Client: My target is the bacterial DNA polymerase III subunit chi: MAEVDFYVLEGDPPPDPQQFVCRLLDTVHRRGGEVHVHVADEAAAHALDARLWSFSAGSFVPHRLVGMPGRAPVWIGWQPPAQPGEVLLNLADEVPHFFSGFRRVLELVPADPPGRDRARARYRFYRERGYPLRQHTFGGGA

The starting binder is a nanobody: DVQLQASGGGSVQAGGSLRLSCVASQNISSFKMMGWYRQVPGSQRERVALIYKKYPFYAGSVEGRFTISRDNAKNSIYLQMNNLKPEDSAVYYCRAERDSGYWGQGTQVTVSS

Co-folded model of the target and the binder:
């Protein structure tokens, strides 16, 4: 059964979501994990690809778009992956149908009210189905 | 204490080629990530090419023209730079990463039009 972690961004100003995602992926992959990142569409995938390339002068998260040749610990796609995996980072608005093929699901709660409303719906989805849920709050230092 | 020695820079006309070398003081098989960065005066260092284990990654501006490789027996990584352009002019630095990052001294590449 997948374990679900919600990362809640808050504060004034709250952390930048794209920068937070890059740092989270850096942390997860350095601990030896492979991550599938699910985004809403192709444009979002290319934006994250570009941001991961440049988010830190000293750190690089090895990453590839799904469908590109080679290997990487971080894959970015906007369609169902061909294989189940270890870690899914969901950056789409809804819970993807394939989420249960992953051992861990990472969810982001942005600070804006519409984003929080969508995240509450995703939280309810997991809670109503009895998935283990953990919550982590970040803010005030971004 | 990892030391990195970069070499192979120089002056070349546009369209030419250069090969950069970076020799490490320790066995490079222990580094998951090694690669090349470049910097022009007044700008931040930018990532050019990296090798993660055996898999290369390139900035879009150099893909197809530059090739990164590693030779564990010579304790070295290389950057083959073909079809050089004036905008490739910069100081090139090698970097190796294990738990923390180690930088080499730079080698100047100058491409004239």
């Amino acid at each position: 059964m997948a374990e679900v972690d919600f990362y809640v961004l808050e504060g004034d100003p709250p952390p930048d979501p794209q920068q937070f995602v890059c740092r989270l992926l850096d942390t997860v992959h350095r601990r030896g994990g492979e991550v599938h990142v699910h985004v809403a569409d192709e444009a979002a995938a290319h934006a994250l690809d570009a941001r991961l390339w440049s988010f830190s002068a000293g750190s690089f998260v090895p990453h590839r778009l799904v469908g590109m040749p080679g290997r990487a610990p971080v894959w970015i796609g906007w369609q169902p992956p061909a294989q189940p995996g270890e870690v899914l980072l969901n950056l789409a608005d809804e819970v993807p149908h394939f989420f249960s093929g992953f051992r861990r699901v990472l969810e982001l709660v942005p600070a804006d009210p519409p984003g929080r409303d969508r995240a509450r719906a995703r939280y309810r989805f997991y809670r109503e189905r009895g998935y283990p849920l953990r919550q982590h709050t970040f803010g005030g230092g971004a | 204490d990892v030391q990195l020695q970069a070499s192979g820079g120089g002056s070349v006309q546009a369209g030419g080629s250069l090969r950069l070398s970076c020799v490490a003081s320790q066995n490079i098989s222990s580094f998951k990530m090694m690669g090349w960065y470049r910097q022009v005066p007044g700008s931040q260092r930018e990532r050019v090419a990296l090798i993660y284990k055996k898999y290369p990654f390139y900035a879009g501006s150099v893909e197809g023209r530059f090739t990164i490789s590693r030779d564990n027996a010579k304790n070295s990584i290389y950057l083959q730079m073909n079809n050089l352009k004036p905008e490739d002019s910069a100081v090139y630095y090698c970097r190796a990463e294990r738990d923390s990052g180690y930088w080499g001294q730079g080698t100047q590449v100058t491409v004239s039009s």

How does it sit?

Consultant: All structures and binding outcomes here are computed predictions, not laboratory measurements. Numbering is sequential along each chain, not by an antibody scheme.

The binder's Met33 in CDR1 and Leu50, Tyr52 and Phe57 in CDR2 cover a hydrophobic patch around target Phe60 and Pro62. Framework Arg47 hydrogen-bonds to the target backbone at Trp53, Ser56 and Ser59. In CDR3, Glu97 forms a salt bridge with target Arg30.

Client: What does the first trial, valine in place of Tyr58, do?

Consultant: Predicted binding is about the same. Either side chain at this CDR2 position only grazes target Trp53, and tyrosine stays.

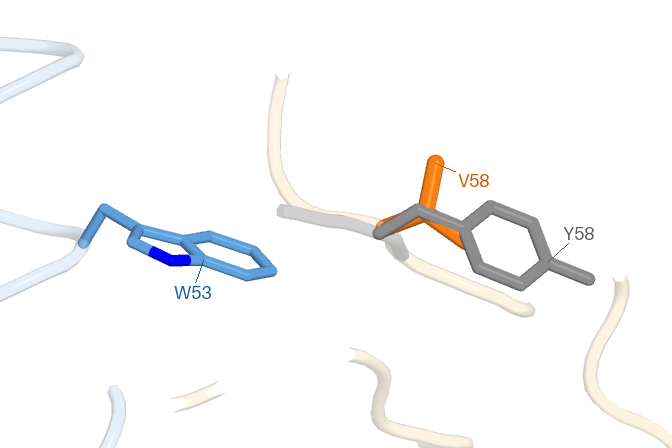
Valine (orange) in place of Tyr58 (gray), with target Trp53 (blue). Each close-up shows one of several predicted models, with close polar atoms joined by dashes; the text counts only contacts that most of the models share.

Client: And glutamate in place of Tyr52?

Consultant: It is predicted to bind more weakly. The tyrosine rests against target Pro62 and Pro73, whereas glutamate hardly reaches them or target His29. Proline rings probably suit an aromatic partner better than a charged one.

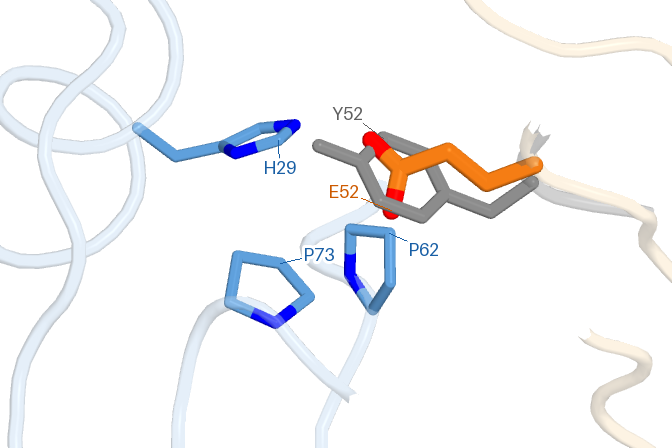
Glutamate in place of Tyr52, with target His29, Pro62 and Pro73.

Client: Methionine in place of Tyr58?

Consultant: The prediction is level with the start. This flexible side chain also just brushes target Trp53.

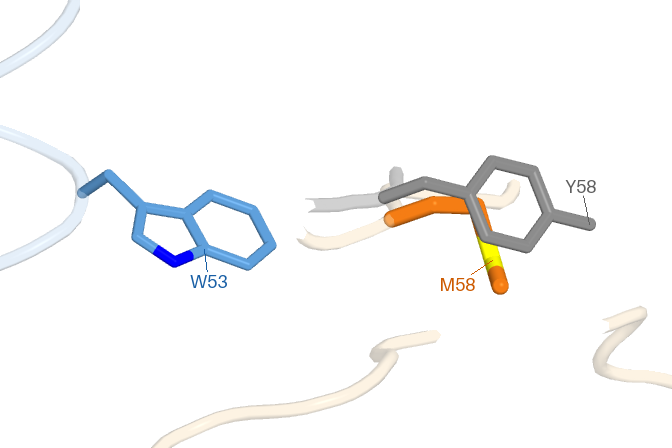
Methionine in place of Tyr58, with target Trp53.

Client: What about histidine in place of Phe57?

Consultant: That is a large predicted loss. Phenylalanine lies against target Phe60, Pro62, His63, Arg64 and Ala72, but with histidine the binder cannot be placed reliably. A smaller, more polar ring may fill this central site poorly.

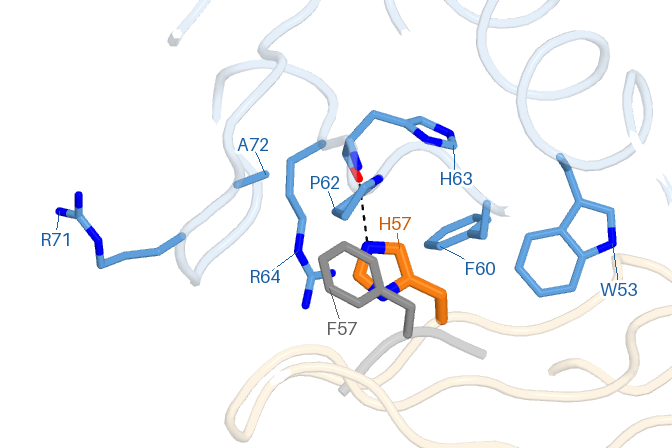
Histidine in place of Phe57, with target Trp53, Phe60, Pro62, His63 and Arg64.

Client: And tyrosine in place of Phe57?

Consultant: The calculation disfavors it. Tyrosine keeps most of the packing and hydrogen-bonds to the backbone of target His63, but loses target Ala72. Elsewhere, binder Tyr55 gains contact with target Gly70, while the Glu97 salt bridge breaks. Accommodating the hydroxyl may shift the binder.

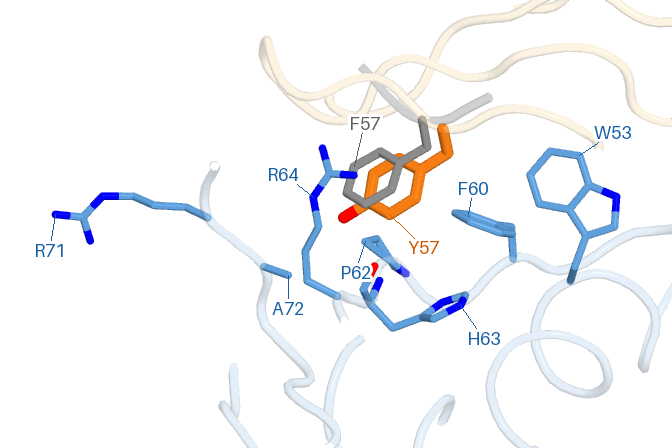
Tyrosine in place of Phe57, with target Phe60, Pro62, His63, Arg64 and Ala72.

Client: How does glutamine in place of Glu97 fare?

Consultant: Predicted binding hardly changes. The salt bridge gives way to glancing contact with target Arg30 and Gly58, suggesting that this charge pair contributes little.

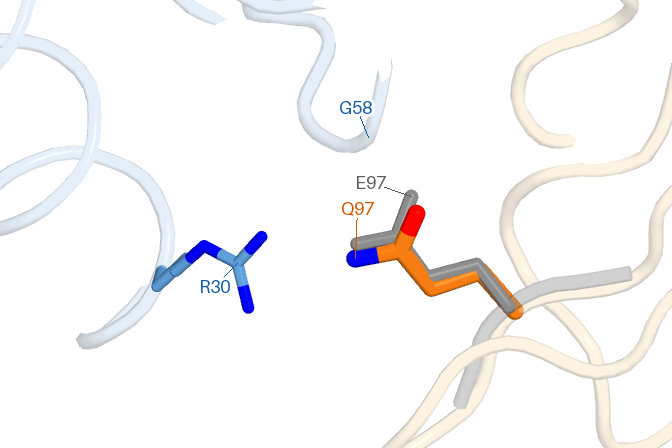
Glutamine in place of Glu97, with target Arg30 and Gly58.

Client: What about phenylalanine in place of Tyr55, lysine in place of Pro56 and methionine in place of Tyr58 together?

Consultant: That design comes out far behind in the prediction. These CDR2 positions keep their respective contacts with target Arg71, Arg64 and Trp53. However, binder Met33, Tyr52 and Phe57 lose packing against target Pro62, Pro73 and Ala72, respectively, and binder Lys32 approaches target Arg30. Looser packing and charge repulsion may be responsible, but no single mutation can be blamed.

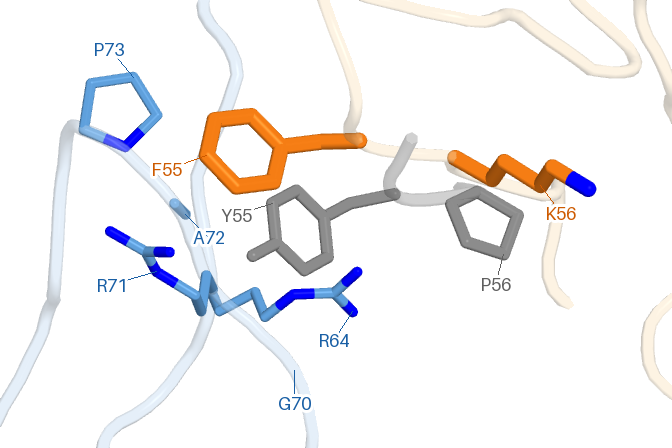
Phenylalanine in place of Tyr55 and lysine in place of Pro56, with target Arg64 and Gly70 through Pro73.

Client: Serine in place of Tyr58?

Consultant: It roughly ties with the start in the prediction. Serine skims target Trp53 as tyrosine does, so size seems to matter little here.

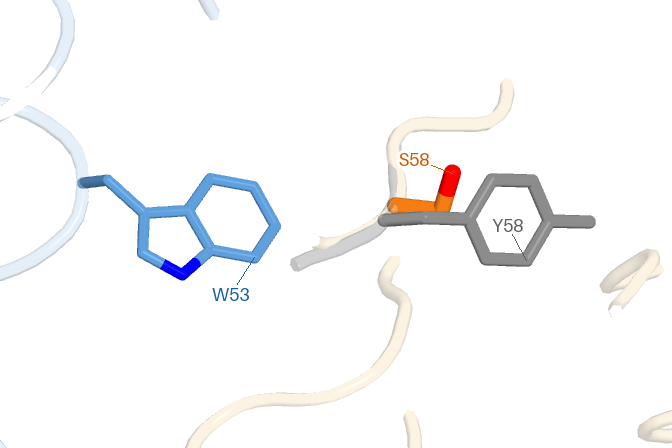
Serine in place of Tyr58, with target Trp53.

Client: And isoleucine in place of Leu50?

Consultant: It is predicted to bind more tightly and becomes the best design so far. Both isomers sit against target Phe60, and binder Tyr55 now also meets target Gly70. Branching nearer the backbone may improve the fit, though the contacts do not settle why.

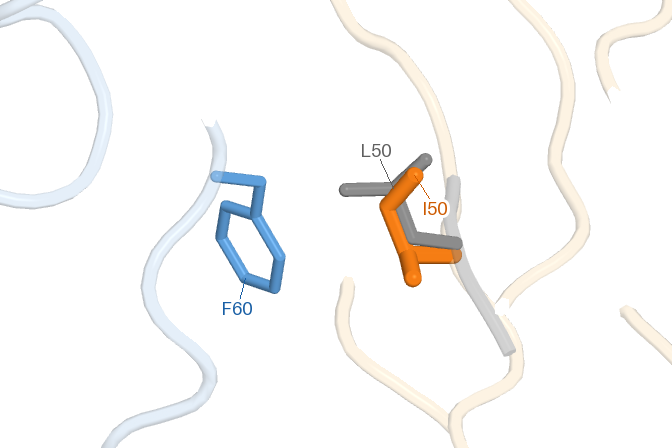
Isoleucine in place of Leu50, with target Phe60.

Client: On that design, what about tryptophan in place of Tyr52, tyrosine in place of Phe57 and proline in place of Ala59?

Consultant: It is a poorer predicted binder than the best design so far. Tryptophan adds contact with target His29, Arg71 and Ala72. Tyrosine trades target Ala72 for Trp53 and hydrogen-bonds to the backbone of target Arg71. Proline, also in CDR2, lies against target Trp53 as alanine does. The added contacts do not explain the loss, though tyrosine at 57 is also disfavored alone.

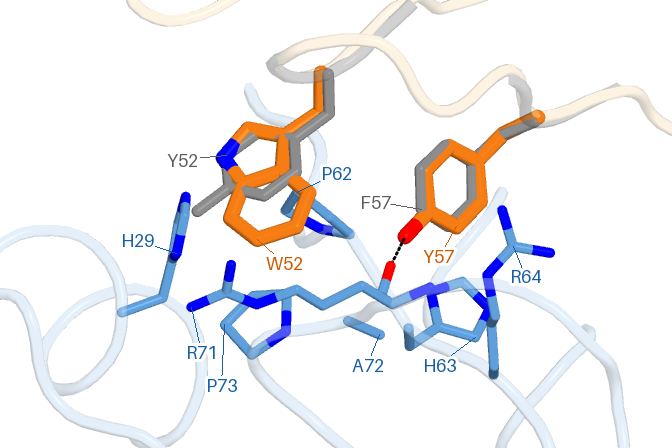
Tyrosine in place of Phe57 and tryptophan in place of Tyr52, with target His29, Pro62, Arg71 and Ala72.

Client: Phenylalanine in place of Ile50, alanine in place of Tyr55 and isoleucine in place of Phe57?

Consultant: The calculation strongly disfavors them. The original residues cover target Phe60, Pro62, Gly70, Arg71 and their neighbors, while the variant has no dependable bound arrangement. Reshaping so much of CDR2 probably spoils the fit, but the individual effects cannot be separated.

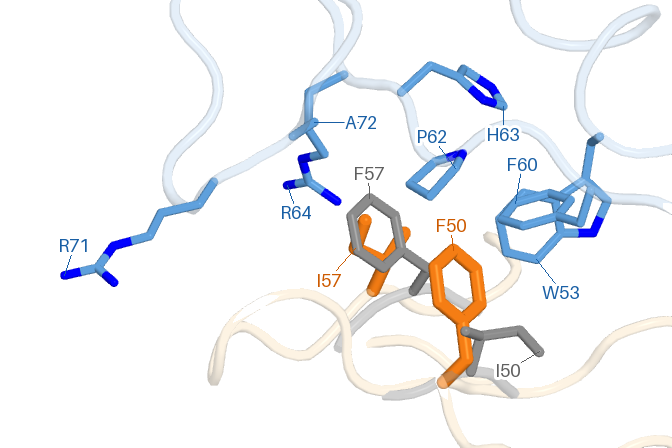
Isoleucine in place of Phe57 and phenylalanine in place of Ile50, with target Trp53, Phe60, Pro62 and Arg64.

Client: What does aspartate in place of Tyr52 do?

Consultant: It gives a predicted loss. Packing against target Pro62 and Pro73 disappears, and aspartate finds no lasting contact. Binder Met33 also leaves target Pro62, and the Glu97 salt bridge breaks. As with glutamate, an acid seems unable to replace the ring.

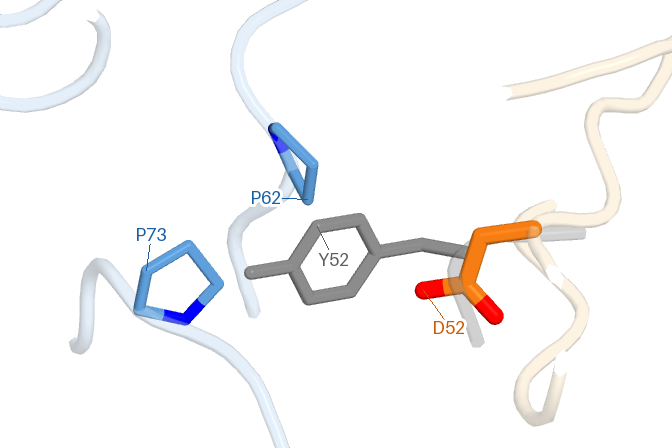
Aspartate in place of Tyr52, with target Pro62 and Pro73.

Client: Alanine in place of Gly101?

Consultant: The prediction is essentially unchanged, so glycine stays. Neither residue at this CDR3 position consistently touches the target.

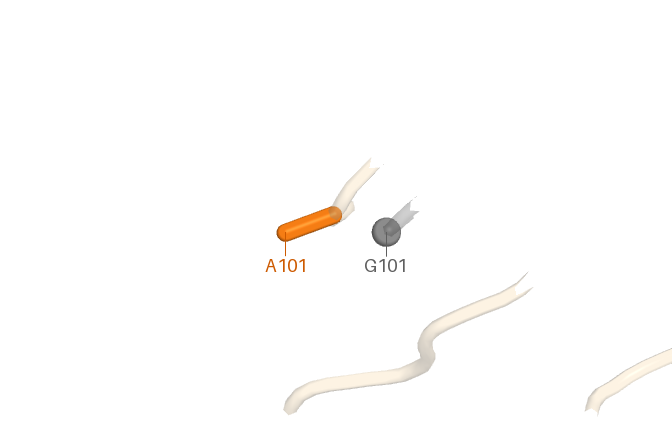
Alanine in place of Gly101, with no target residue near enough to draw.

Client: And glutamate in place of Tyr55?

Consultant: It comes out ahead in the prediction and joins Ile50 in the best design so far. Glutamate keeps tyrosine's packing against target Gly70 and Arg71, adding a salt bridge with target Arg64 and a hydrogen bond to the Arg71 backbone. The acid probably suits these positively charged neighbors. Meanwhile, binder Tyr52 gains target His29, and binder Met33 loses target Pro62.

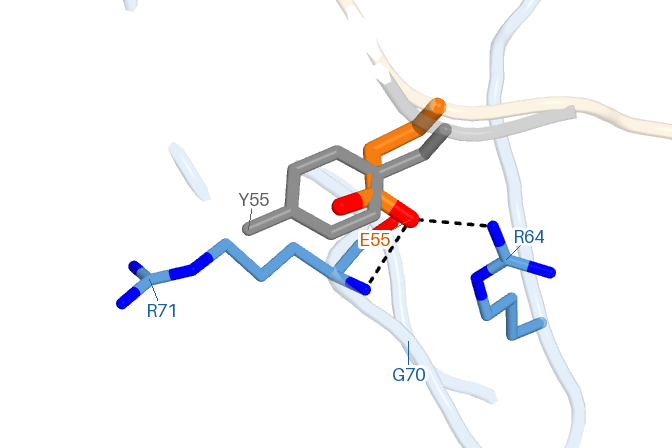
Glutamate in place of Tyr55, with target Arg64, Gly70 and Arg71.

Client: What about the trial with tyrosine in place of Met33, leucine in place of Pro56 and serine in place of Tyr58?

Consultant: It is a predicted gain, and all three mutations are kept. Where methionine meets only target Phe60, tyrosine lies against target Arg30, Phe60 and Pro62 and hydrogen-bonds to His29 and Arg30. Binder Leu56 keeps the backbone hydrogen bond to target Arg64, and Ser58 still just grazes target Trp53. Binder Arg95 loses its hydrogen bond to the backbone of target Gly58. Tyr33 is a plausible contributor, but no trial isolates it.

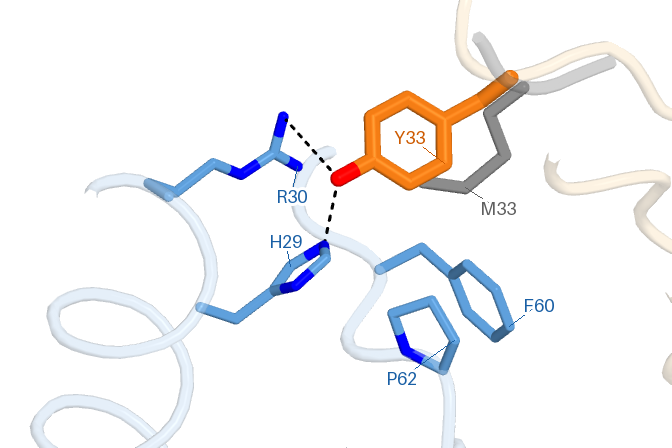
Tyrosine in place of Met33, with target His29, Arg30, Phe60 and Pro62.

Client: Which design is best overall?

Consultant: That one, carrying Tyr33, Ile50, Glu55, Leu56 and Ser58. It is a far better predicted binder than the start, with a confidently modelled interface.

Its sequence is: DVQLQASGGGSVQAGGSLRLSCVASQNISSFKYMGWYRQVPGSQRERVAIIYKKELFSAGSVEGRFTISRDNAKNSIYLQMNNLKPEDSAVYYCRAERDSGYWGQGTQVTVSS

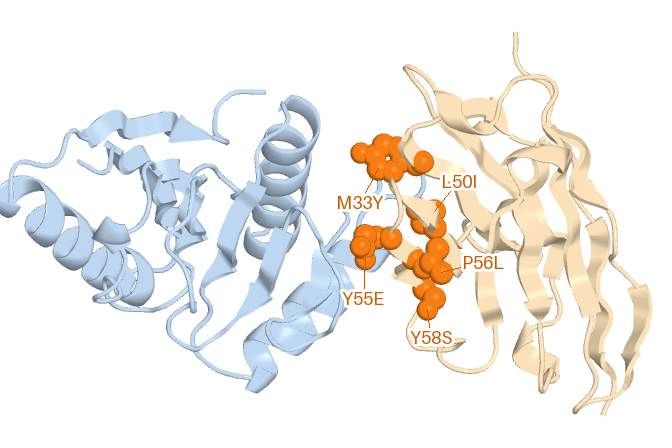
The final complex, with the target pale blue, the binder pale orange and side chains that differ from the start as orange spheres.

Client: So what does this target want from a binder?

Consultant: The predictions favor hydrophobic cover around target Phe60 and Pro62, supplied by phenylalanine at binder position 57, isoleucine at 50 and an aromatic ring such as tyrosine at 52. Nearby, they favor glutamate at 55, facing target Arg64, and, within the combination tried, tyrosine at 33, reaching target His29 and Arg30. Binder Arg47 keeps its bonds to the target backbone, though no trial tests it. Positions 58, 97 and 101 tolerate the mutations tried.

The predictions argue against acids at 52, histidine or tyrosine at 57 and, more tentatively, changes that loosen CDR2 packing or bring positive charge near target Arg30.